# Fitting a helical minibinder to a VRR-NUC protein

How does a small helical protein cover a surface where greasy side chains, exposed backbone and acidic groups lie side by side? Burying hydrocarbon pays, but stripping water from a polar group costs energy unless a partner replaces it. Our target, a VRR-NUC endonuclease domain-containing protein from unclassified Caudoviricetes, poses just this problem.

Target sequence: MATTPEGKVKAEVKKVLAQFGEHIDGFWPVPSGLGESHLDYVGCVDTPQGGRFFAIETKAPGKKPTPRQALRIENVKKAGGVVFVIDGTPKTDTVGQLFSWLKVVTSGGNS

Starting binder: VDEEQLRAAKAIANLMDEEQLEGFLRFLERMERRYRGGTGARLRNPQLARAGAEFVRELIAYVREERRRAQ

Predicted complex (target, then binder):
């Protein structure tokens, strides 16, 4: 299948996850049909304080979550969950934010 | 068990449909085995391994109940 813009973002995410592979176990949830909102990845990263669950939603560059997706993501964040919305936009560098967070938490940081 | 992290993991699971929950359950079962089995770099701290296994077992129970309700 030809690489889509979102597929390129997913490839960047996979490269970041691989750099922390000894610390992460995760899976890519199967899309549910004409699914509106779904997570692209769920992982658990080992930290000195224990395992920490996180989720990733990828978007093509410049795309935003729908209002429904944004509400669902906010609900996870309110519960204390970590969710990254990654779109590959250089200005916001959301891929870099994922990398930095993983580096911090695997090195004993608490964020 | 870290209740904040357990609540957060449950919130993530609540975003999933039945098929995604099945995948999540298989993933959690794999994690529990890794924490319980005591191999690899992840498990060099026995206290963290025990806490991780307990956390994952509670989450497995939650996901199994959600799957029953979704059916």
């Amino acid at each position: 299948m030809a690489t889509t813009p979102e597929g390129k973002v997913k490839a960047e995410v996979k490269k970041v996850l691989a750099q922390f592979g000894e610390h992460i176990d995760g899976f890519w949830p199967v899309p549910s049909g004409l699914g509106e909102s779904h997570l692209d990845y769920v992982g658990c990263v080992d930290t000195p304080q224990g395992g920490r669950f996180f989720a990733i939603e990828t978007k093509a560059p410049g795309k935003k979550p729908t209002p429904r997706q944004a509400l669902r993501i906010e609900n996870v964040k309110k519960a204390g969950g970590v969710v990254f919305v990654i779109d590959g936009t250089p200005k916001t560098d959301t891929v870099g934010q994922l990398f930095s967070w993983l580096k911090v938490v695997t090195s004993g940081g608490n964020s | 068990v870290d209740e904040e992290q357990l609540r957060a993991a449950k919130a993530i699971a609540n975003l999933m449909d039945e098929e995604q929950l099945e995948g999540f359950l298989r993933f959690l079962e794999r994690m529990e085995r890794r924490y319980r089995g005591g191999t690899g770099a992840r498990l060099r701290n026995p206290q963290l391994a025990r806490a991780g296994a307990e956390f994952v077992r509670e989450l497995i129970a939650y996901v199994r109940e959600e799957r029953r309700r979704a059916q």

None of these binders has been made or tested; all structures and binding effects are predictions. Each round applies one or more swaps to the template, the best design so far.

## The central patch and its rim

Briefly: what do A9E, Q20E and L59F, one in each helix, do to binding? They are predicted to impair it severely. In the template, Ala9 and Leu59 rest on the target's Phe53, while Gln20 meets target Pro29 and hydrogen-bonds to the backbone of target Val30. The variant has no reliable bound structure. Charge beside Phe53 may be costly, and glutamate cannot donate a hydrogen bond as glutamine can, but no swap can be blamed individually.

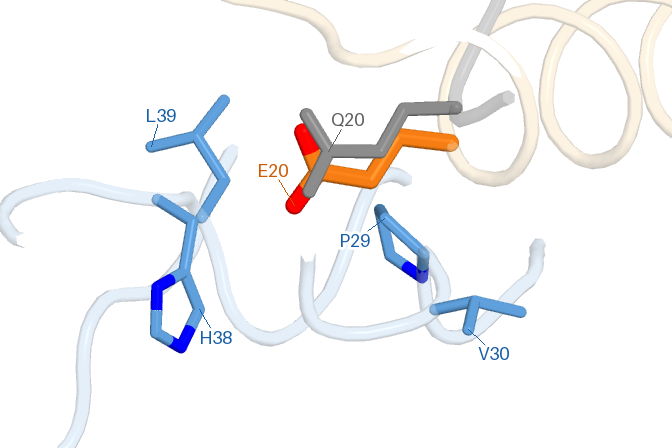
Q20E overlaid on the template's pose near target Pro29, Val30, His38 and Leu39, with the old side chain gray, the new one orange and target residues blue. Throughout, dashed lines are the polar contacts of just the one model drawn; the text counts only contacts that most of the models share.

For L15A in helix 1 with E19P and F24E in helix 2, which way does binding move? Sharply downward, by prediction. Binder Leu15 lies against target Leu39, Arg72 and Val76, Glu19 grazes target Val30, and Phe24 sits on target Phe27, Val42 and Phe53. Again the variant cannot be placed with confidence. A carboxylate in that oily patch is a plausible cause, though proline could also disturb the helix.

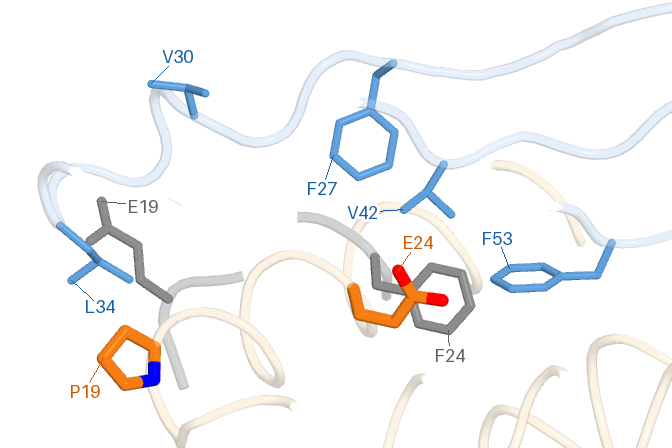
F24E and E19P, with target Phe27, Val30, Val42 and Phe53.

Would you call L15A, paired with L48Q in helix 3, a gain or a loss? The prediction is a wash. Binder Ala15 only brushes target His38 and Leu39, and Gln48 loosens the contact that leucine makes with target Pro48. Both leucines appear dispensable, which points to E19P or F24E as the trouble in the previous round. The starting design remains the template.

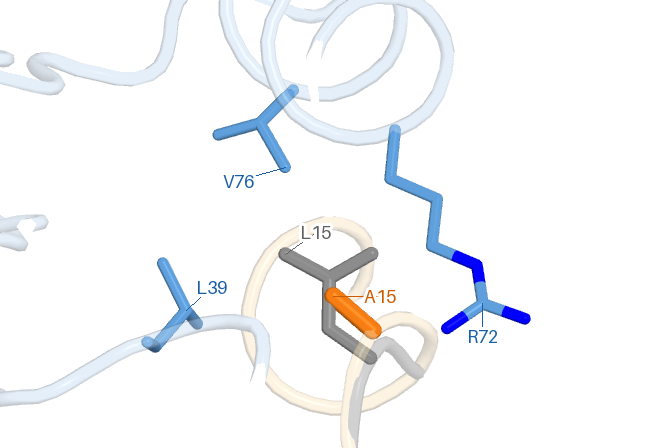
L15A, with target Leu39, Arg72 and Val76.

## Helix 1 and the target's glycine loop

Were the binder to carry A8V, how would it fare? Far better than the template, in the model. Binder Ala8 touches target Gly80, while valine reaches Gly81 as well. Glycines leave their backbone open, and a compact branched side chain probably covers it better than a methyl group does. Binder Gln5 also gains a hydrogen bond to the backbone of target Phe53, although some packing elsewhere is lost. A8V is carried forward.

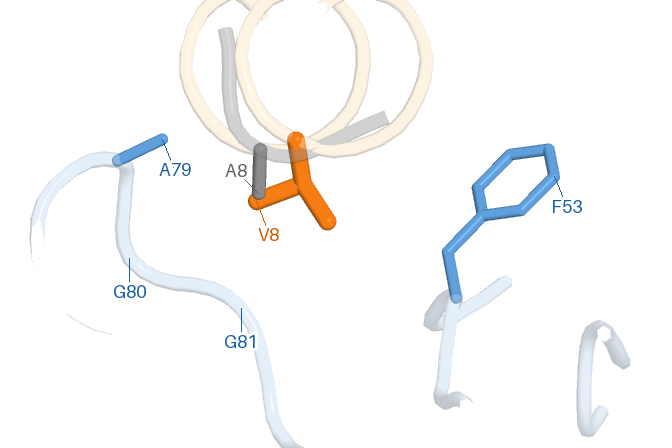
A8V, with target Phe53, Ala79, Gly80 and Gly81.

What about V8Y with F24L? Predicted binding is greatly impaired. Binder Tyr8 spreads over target Phe53, Phe54, Val76, Gly81 and Val82 and hydrogen-bonds to the backbone of Ala55 and Val82, but it leaves Gly80. Binder Leu24 keeps its contact with target Phe27 and loses Phe53. Tyrosine may be too bulky, or leucine too small for its own site; either way, more contacts need not mean a better design.

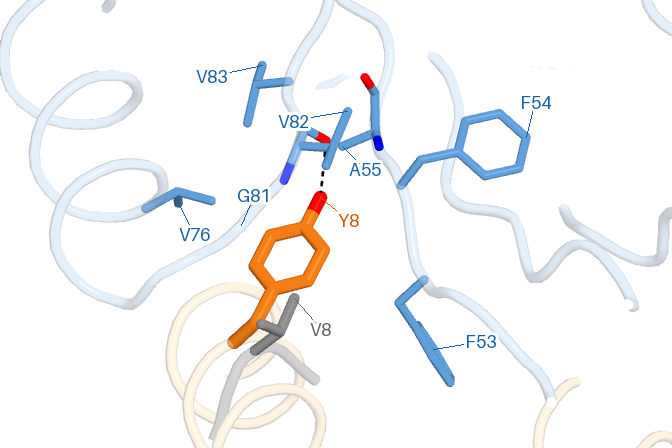
V8Y, with target Phe53, Phe54, Ala55, Val76, Gly81 and Val82.

## Helix 2 across the target's strands

In which direction do Q5E and F27M shift binding? Neither, as computed. In helix 1, Glu5 preserves glutamine's contact with target Arg52 and its hydrogen bond to the Phe53 backbone. The binder's Phe27 covers target Asp25, Gly26, Phe27, Gly43 and Phe53; methionine keeps these and adds Val42 and Cys44. A flexible hydrophobic chain seems to serve as well as the ring, and the template stays.

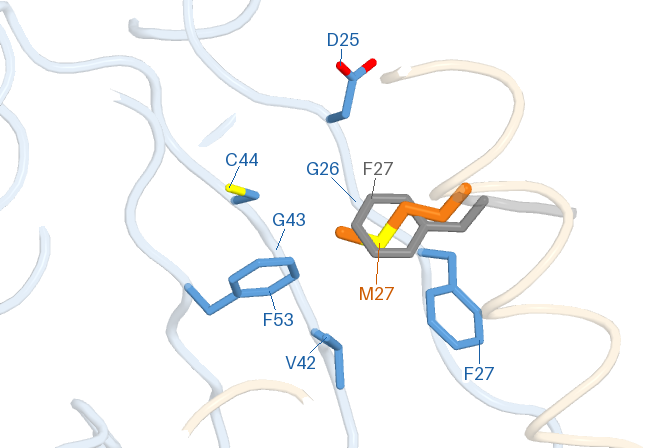
F27M, with target Asp25, Gly26, Phe27, Val42, Cys44 and Phe53.

Is F24E with F27E a gain or a loss, in your view? A heavy predicted loss. Both binder rings lie against the target's Phe27 and Phe53, and with glutamates there no dependable pose emerges. The likely cost is burying charge on a nonpolar surface, perhaps with added repulsion from target Asp25.

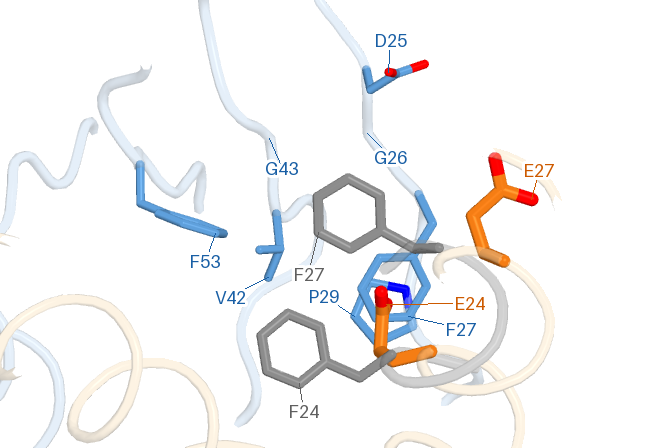
F27E and F24E overlaid on the template's pose, with target Asp25, Phe27, Val42 and Phe53.

How would a binder with G23V, R30E and A41Y compare with the template? It is expected to do much worse. Binder Val23 gains packing on target Phe27, and Tyr41, in the loop after helix 2, reaches target His23 and Asp46. But Glu30 loses arginine's hydrogen bond to the backbone of target Gly26, and binder Tyr35 loses its bond to target Asp46. Reversing a charge near target Asp25 is a reasonable suspect, though this round does not isolate it.

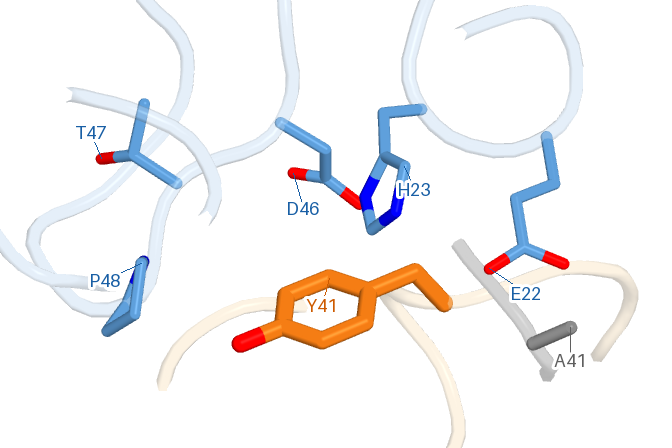
A41Y, with target Glu22, His23 and Asp46.

E19D with A41E: any effect on binding? Essentially none is predicted. Binder Glu19 leans on target Val30, which the shorter aspartate scarcely reaches. Binder Glu41 only skims target His23, where alanine makes no lasting contact. These side chains probably stay mostly in water, and neither swap is kept.

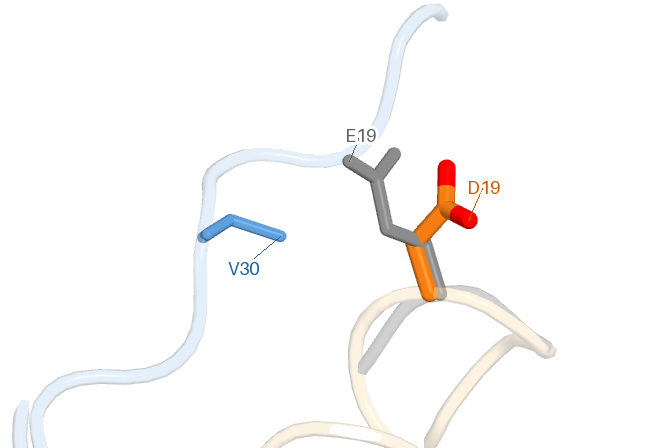
E19D, with target Val30.

## The hydrophobic face and the binder's loops

For A9V with I12F, both in helix 1, does binding go up or down? Up, according to the model. Binder Val9 stays on target Phe53, as alanine does. Where Ile12 touches target Val42 and Val76, Phe12 also reaches target Leu39, Phe53, Phe54 and Ala55, apparently filling a hydrophobic hollow. Binder Gln5 gains packing on target Phe53, and binder Phe27 on target Val42 and Cys44, while binder Arg42 loses its salt bridges. The swaps share the credit and both join the template.

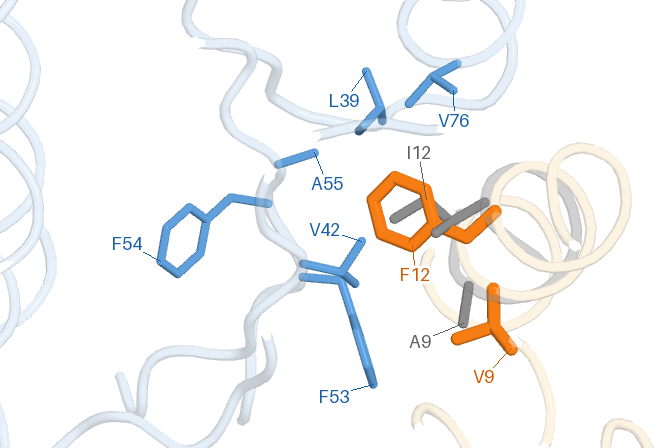
I12F and A9V, with target Leu39, Val42, Phe53, Phe54, Ala55 and Val76.

Would you judge M16F, in the loop after helix 1, a gain or a loss? A loss, by prediction. Binder Met16 touches target Phe27, and the ring adds target Pro29. However, binder Phe12 loses target Phe54, and binder Phe27 loses target Val42. The rigid ring may nudge its neighbours out of place.

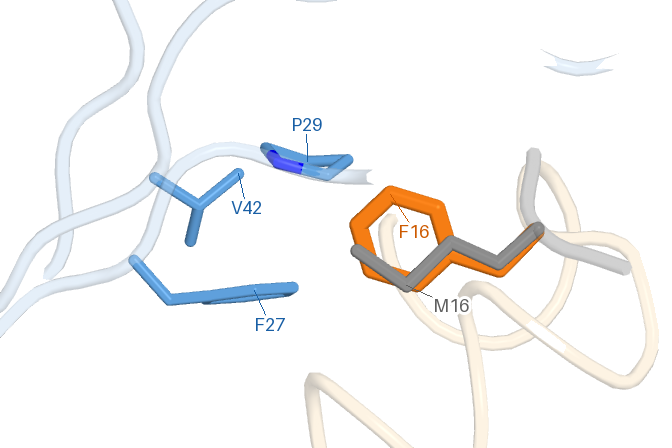
M16F, with target Phe27, Pro29 and Val42.

Were the binder to carry V8A and L59I, where would it stand? Below the template, as modelled. Binder Ala8 keeps target Gly80 but gives up Gly81, and Ile59 in helix 3 loses leucine's contact with target Phe53. This agrees with the earlier benefit of valine at position 8, although either swap could contribute.

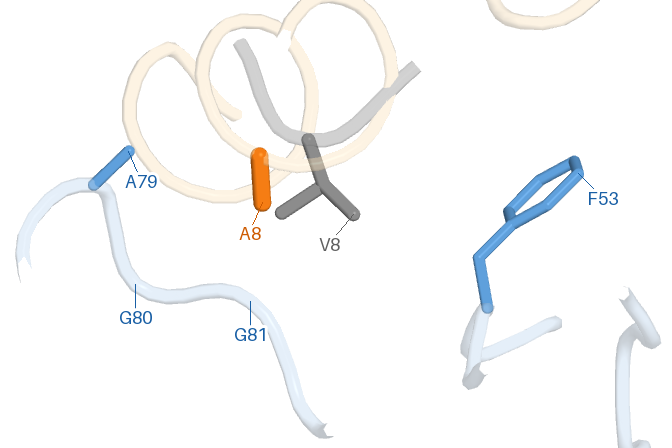
V8A, with target Phe53, Ala79, Gly80 and Gly81.

And A41D alone? It impairs predicted binding. In this template, the loop residue Ala41 lightly touches target Glu22 and His23, whereas aspartate holds no stable contact. The packing that binder Gln5 and Phe27 gained with A9V and I12F also disappears. Repulsion from the acidic target surface is conceivable, but glutamate here is tolerated alongside E19D on an earlier template, so the cause is uncertain.

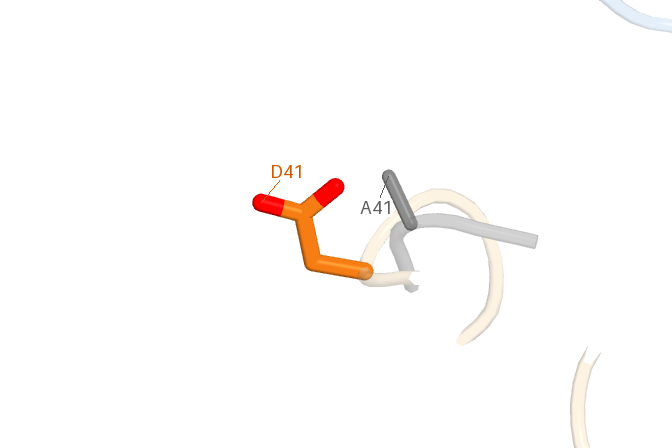
A41D, with the old binder overlaid on the new pose and no target residue near enough to draw.

Which way does V9L in helix 1 move binding? Steeply downward, the model says. Leucine still touches target Phe53, but binder Gln5 stops packing on that ring, and binder Phe27 leaves target Val42 and Cys44. Since alanine and valine both fit, leucine may be too long for a tight space. The same contacts vanish with the milder A41D, so they do not explain the size of the drop.

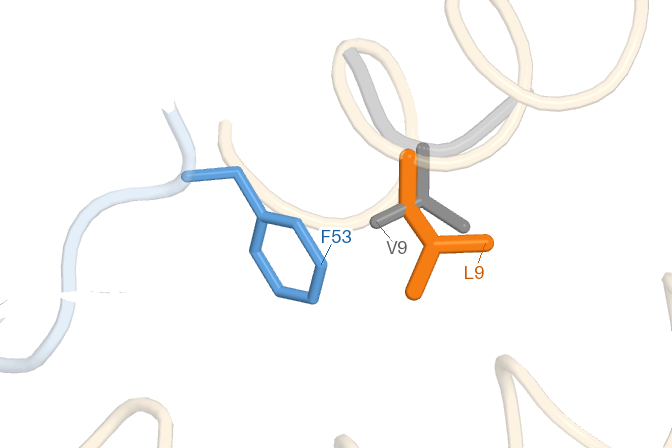
V9L, with target Phe53.

## The strands and their acidic edge

Is F27M by itself a gain or a loss? Seemingly neither, in the prediction. Binder Met27 covers the same target residues as the ring, and binder Phe24 picks up target Phe53. The two side chains look interchangeable here, and the template keeps phenylalanine.

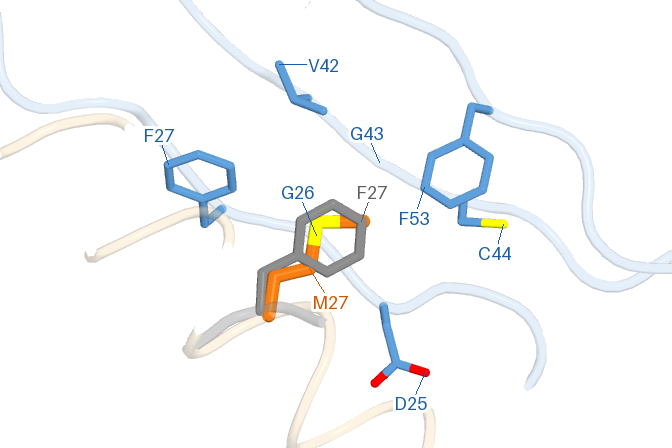
F27M, with target Asp25, Phe27, Val42, Gly43, Cys44 and Phe53.

How would R7L, R34W and L59M, one in each helix, fare against the template? Worse, as computed. Binder position 7 hardly meets target Ala79 with either side chain. Binder Arg34 forms salt bridges with target Asp25 and Asp46, which tryptophan cannot replace, and Met59 loses leucine's hold on target Phe53. Either loss could matter, even though binder Arg30 and Arg44 now pair with those acids.

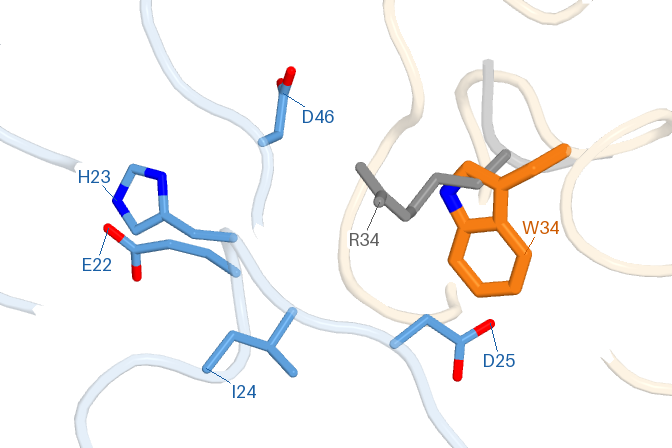
R34W, with target Glu22, His23, Asp25 and Asp46.

What do F27M, R44M and Q47E together do to binding? They are predicted to improve it. Binder Met27 again keeps the ring's contacts. In the loop, Arg44 has no steady partner, while Met44 settles against target Asp46 and Gly50; position 47 in helix 3 stays off the target. Nearby, binder Arg42 gains a salt bridge to target Glu22, and Leu43 meets target His23. Since F27M alone is neutral, a reseated loop is a plausible explanation, but R44M and Q47E cannot be separated. All three swaps are kept.

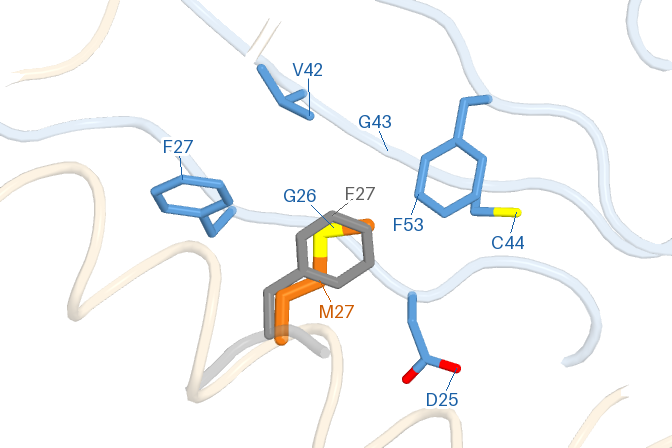
F27M, with target Asp25, Gly26, Phe27, Val42, Cys44 and Phe53.

## The whole interface

The best design carries A8V, A9V, I12F, F27M, R44M and Q47E. It is predicted to bind far better than the starting binder, with a confidently modelled interface.

Final sequence: VDEEQLRVVKAFANLMDEEQLEGFLRMLERMERRYRGGTGARLMNPELARAGAEFVRELIAYVREERRRAQ

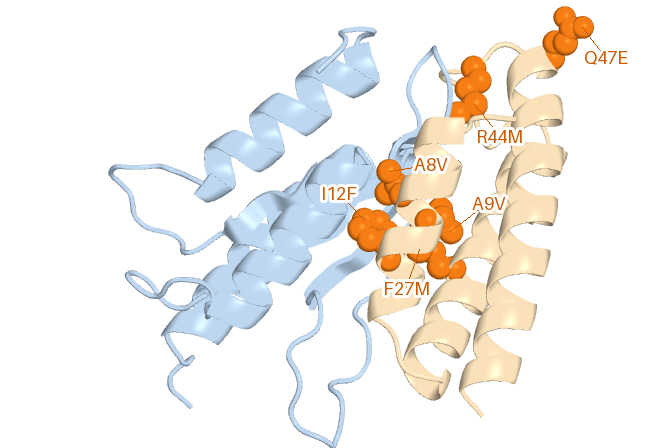
The final complex, with the target pale blue, the binder pale orange and the side chains that differ from the start as orange spheres.

So what does this target want? The predictions favor a closely fitted nonpolar face around its Phe27, Val42 and Phe53. On binder helix 1, that means valine at position 8 against the target's glycines, a small side chain at 9, and phenylalanine at 12, whose benefit is seen together with Val9. On helix 2, they favor keeping Phe24, with phenylalanine or methionine at 27. Binder Met16 is preferred to a ring, and Leu59 seems worth keeping, though it is only ever changed alongside other positions.

At the acidic edge, the favored designs keep binder Arg30 on the target's backbone and Arg34 beside target Asp25 and Asp46, and the best also has Met44 with Glu47. The predictions argue against acids in the binder's hydrophobic face, leucine at 9 and aspartate at 41, and they counsel caution with tyrosine at 8 or any bulk that gains contacts at its neighbours' expense.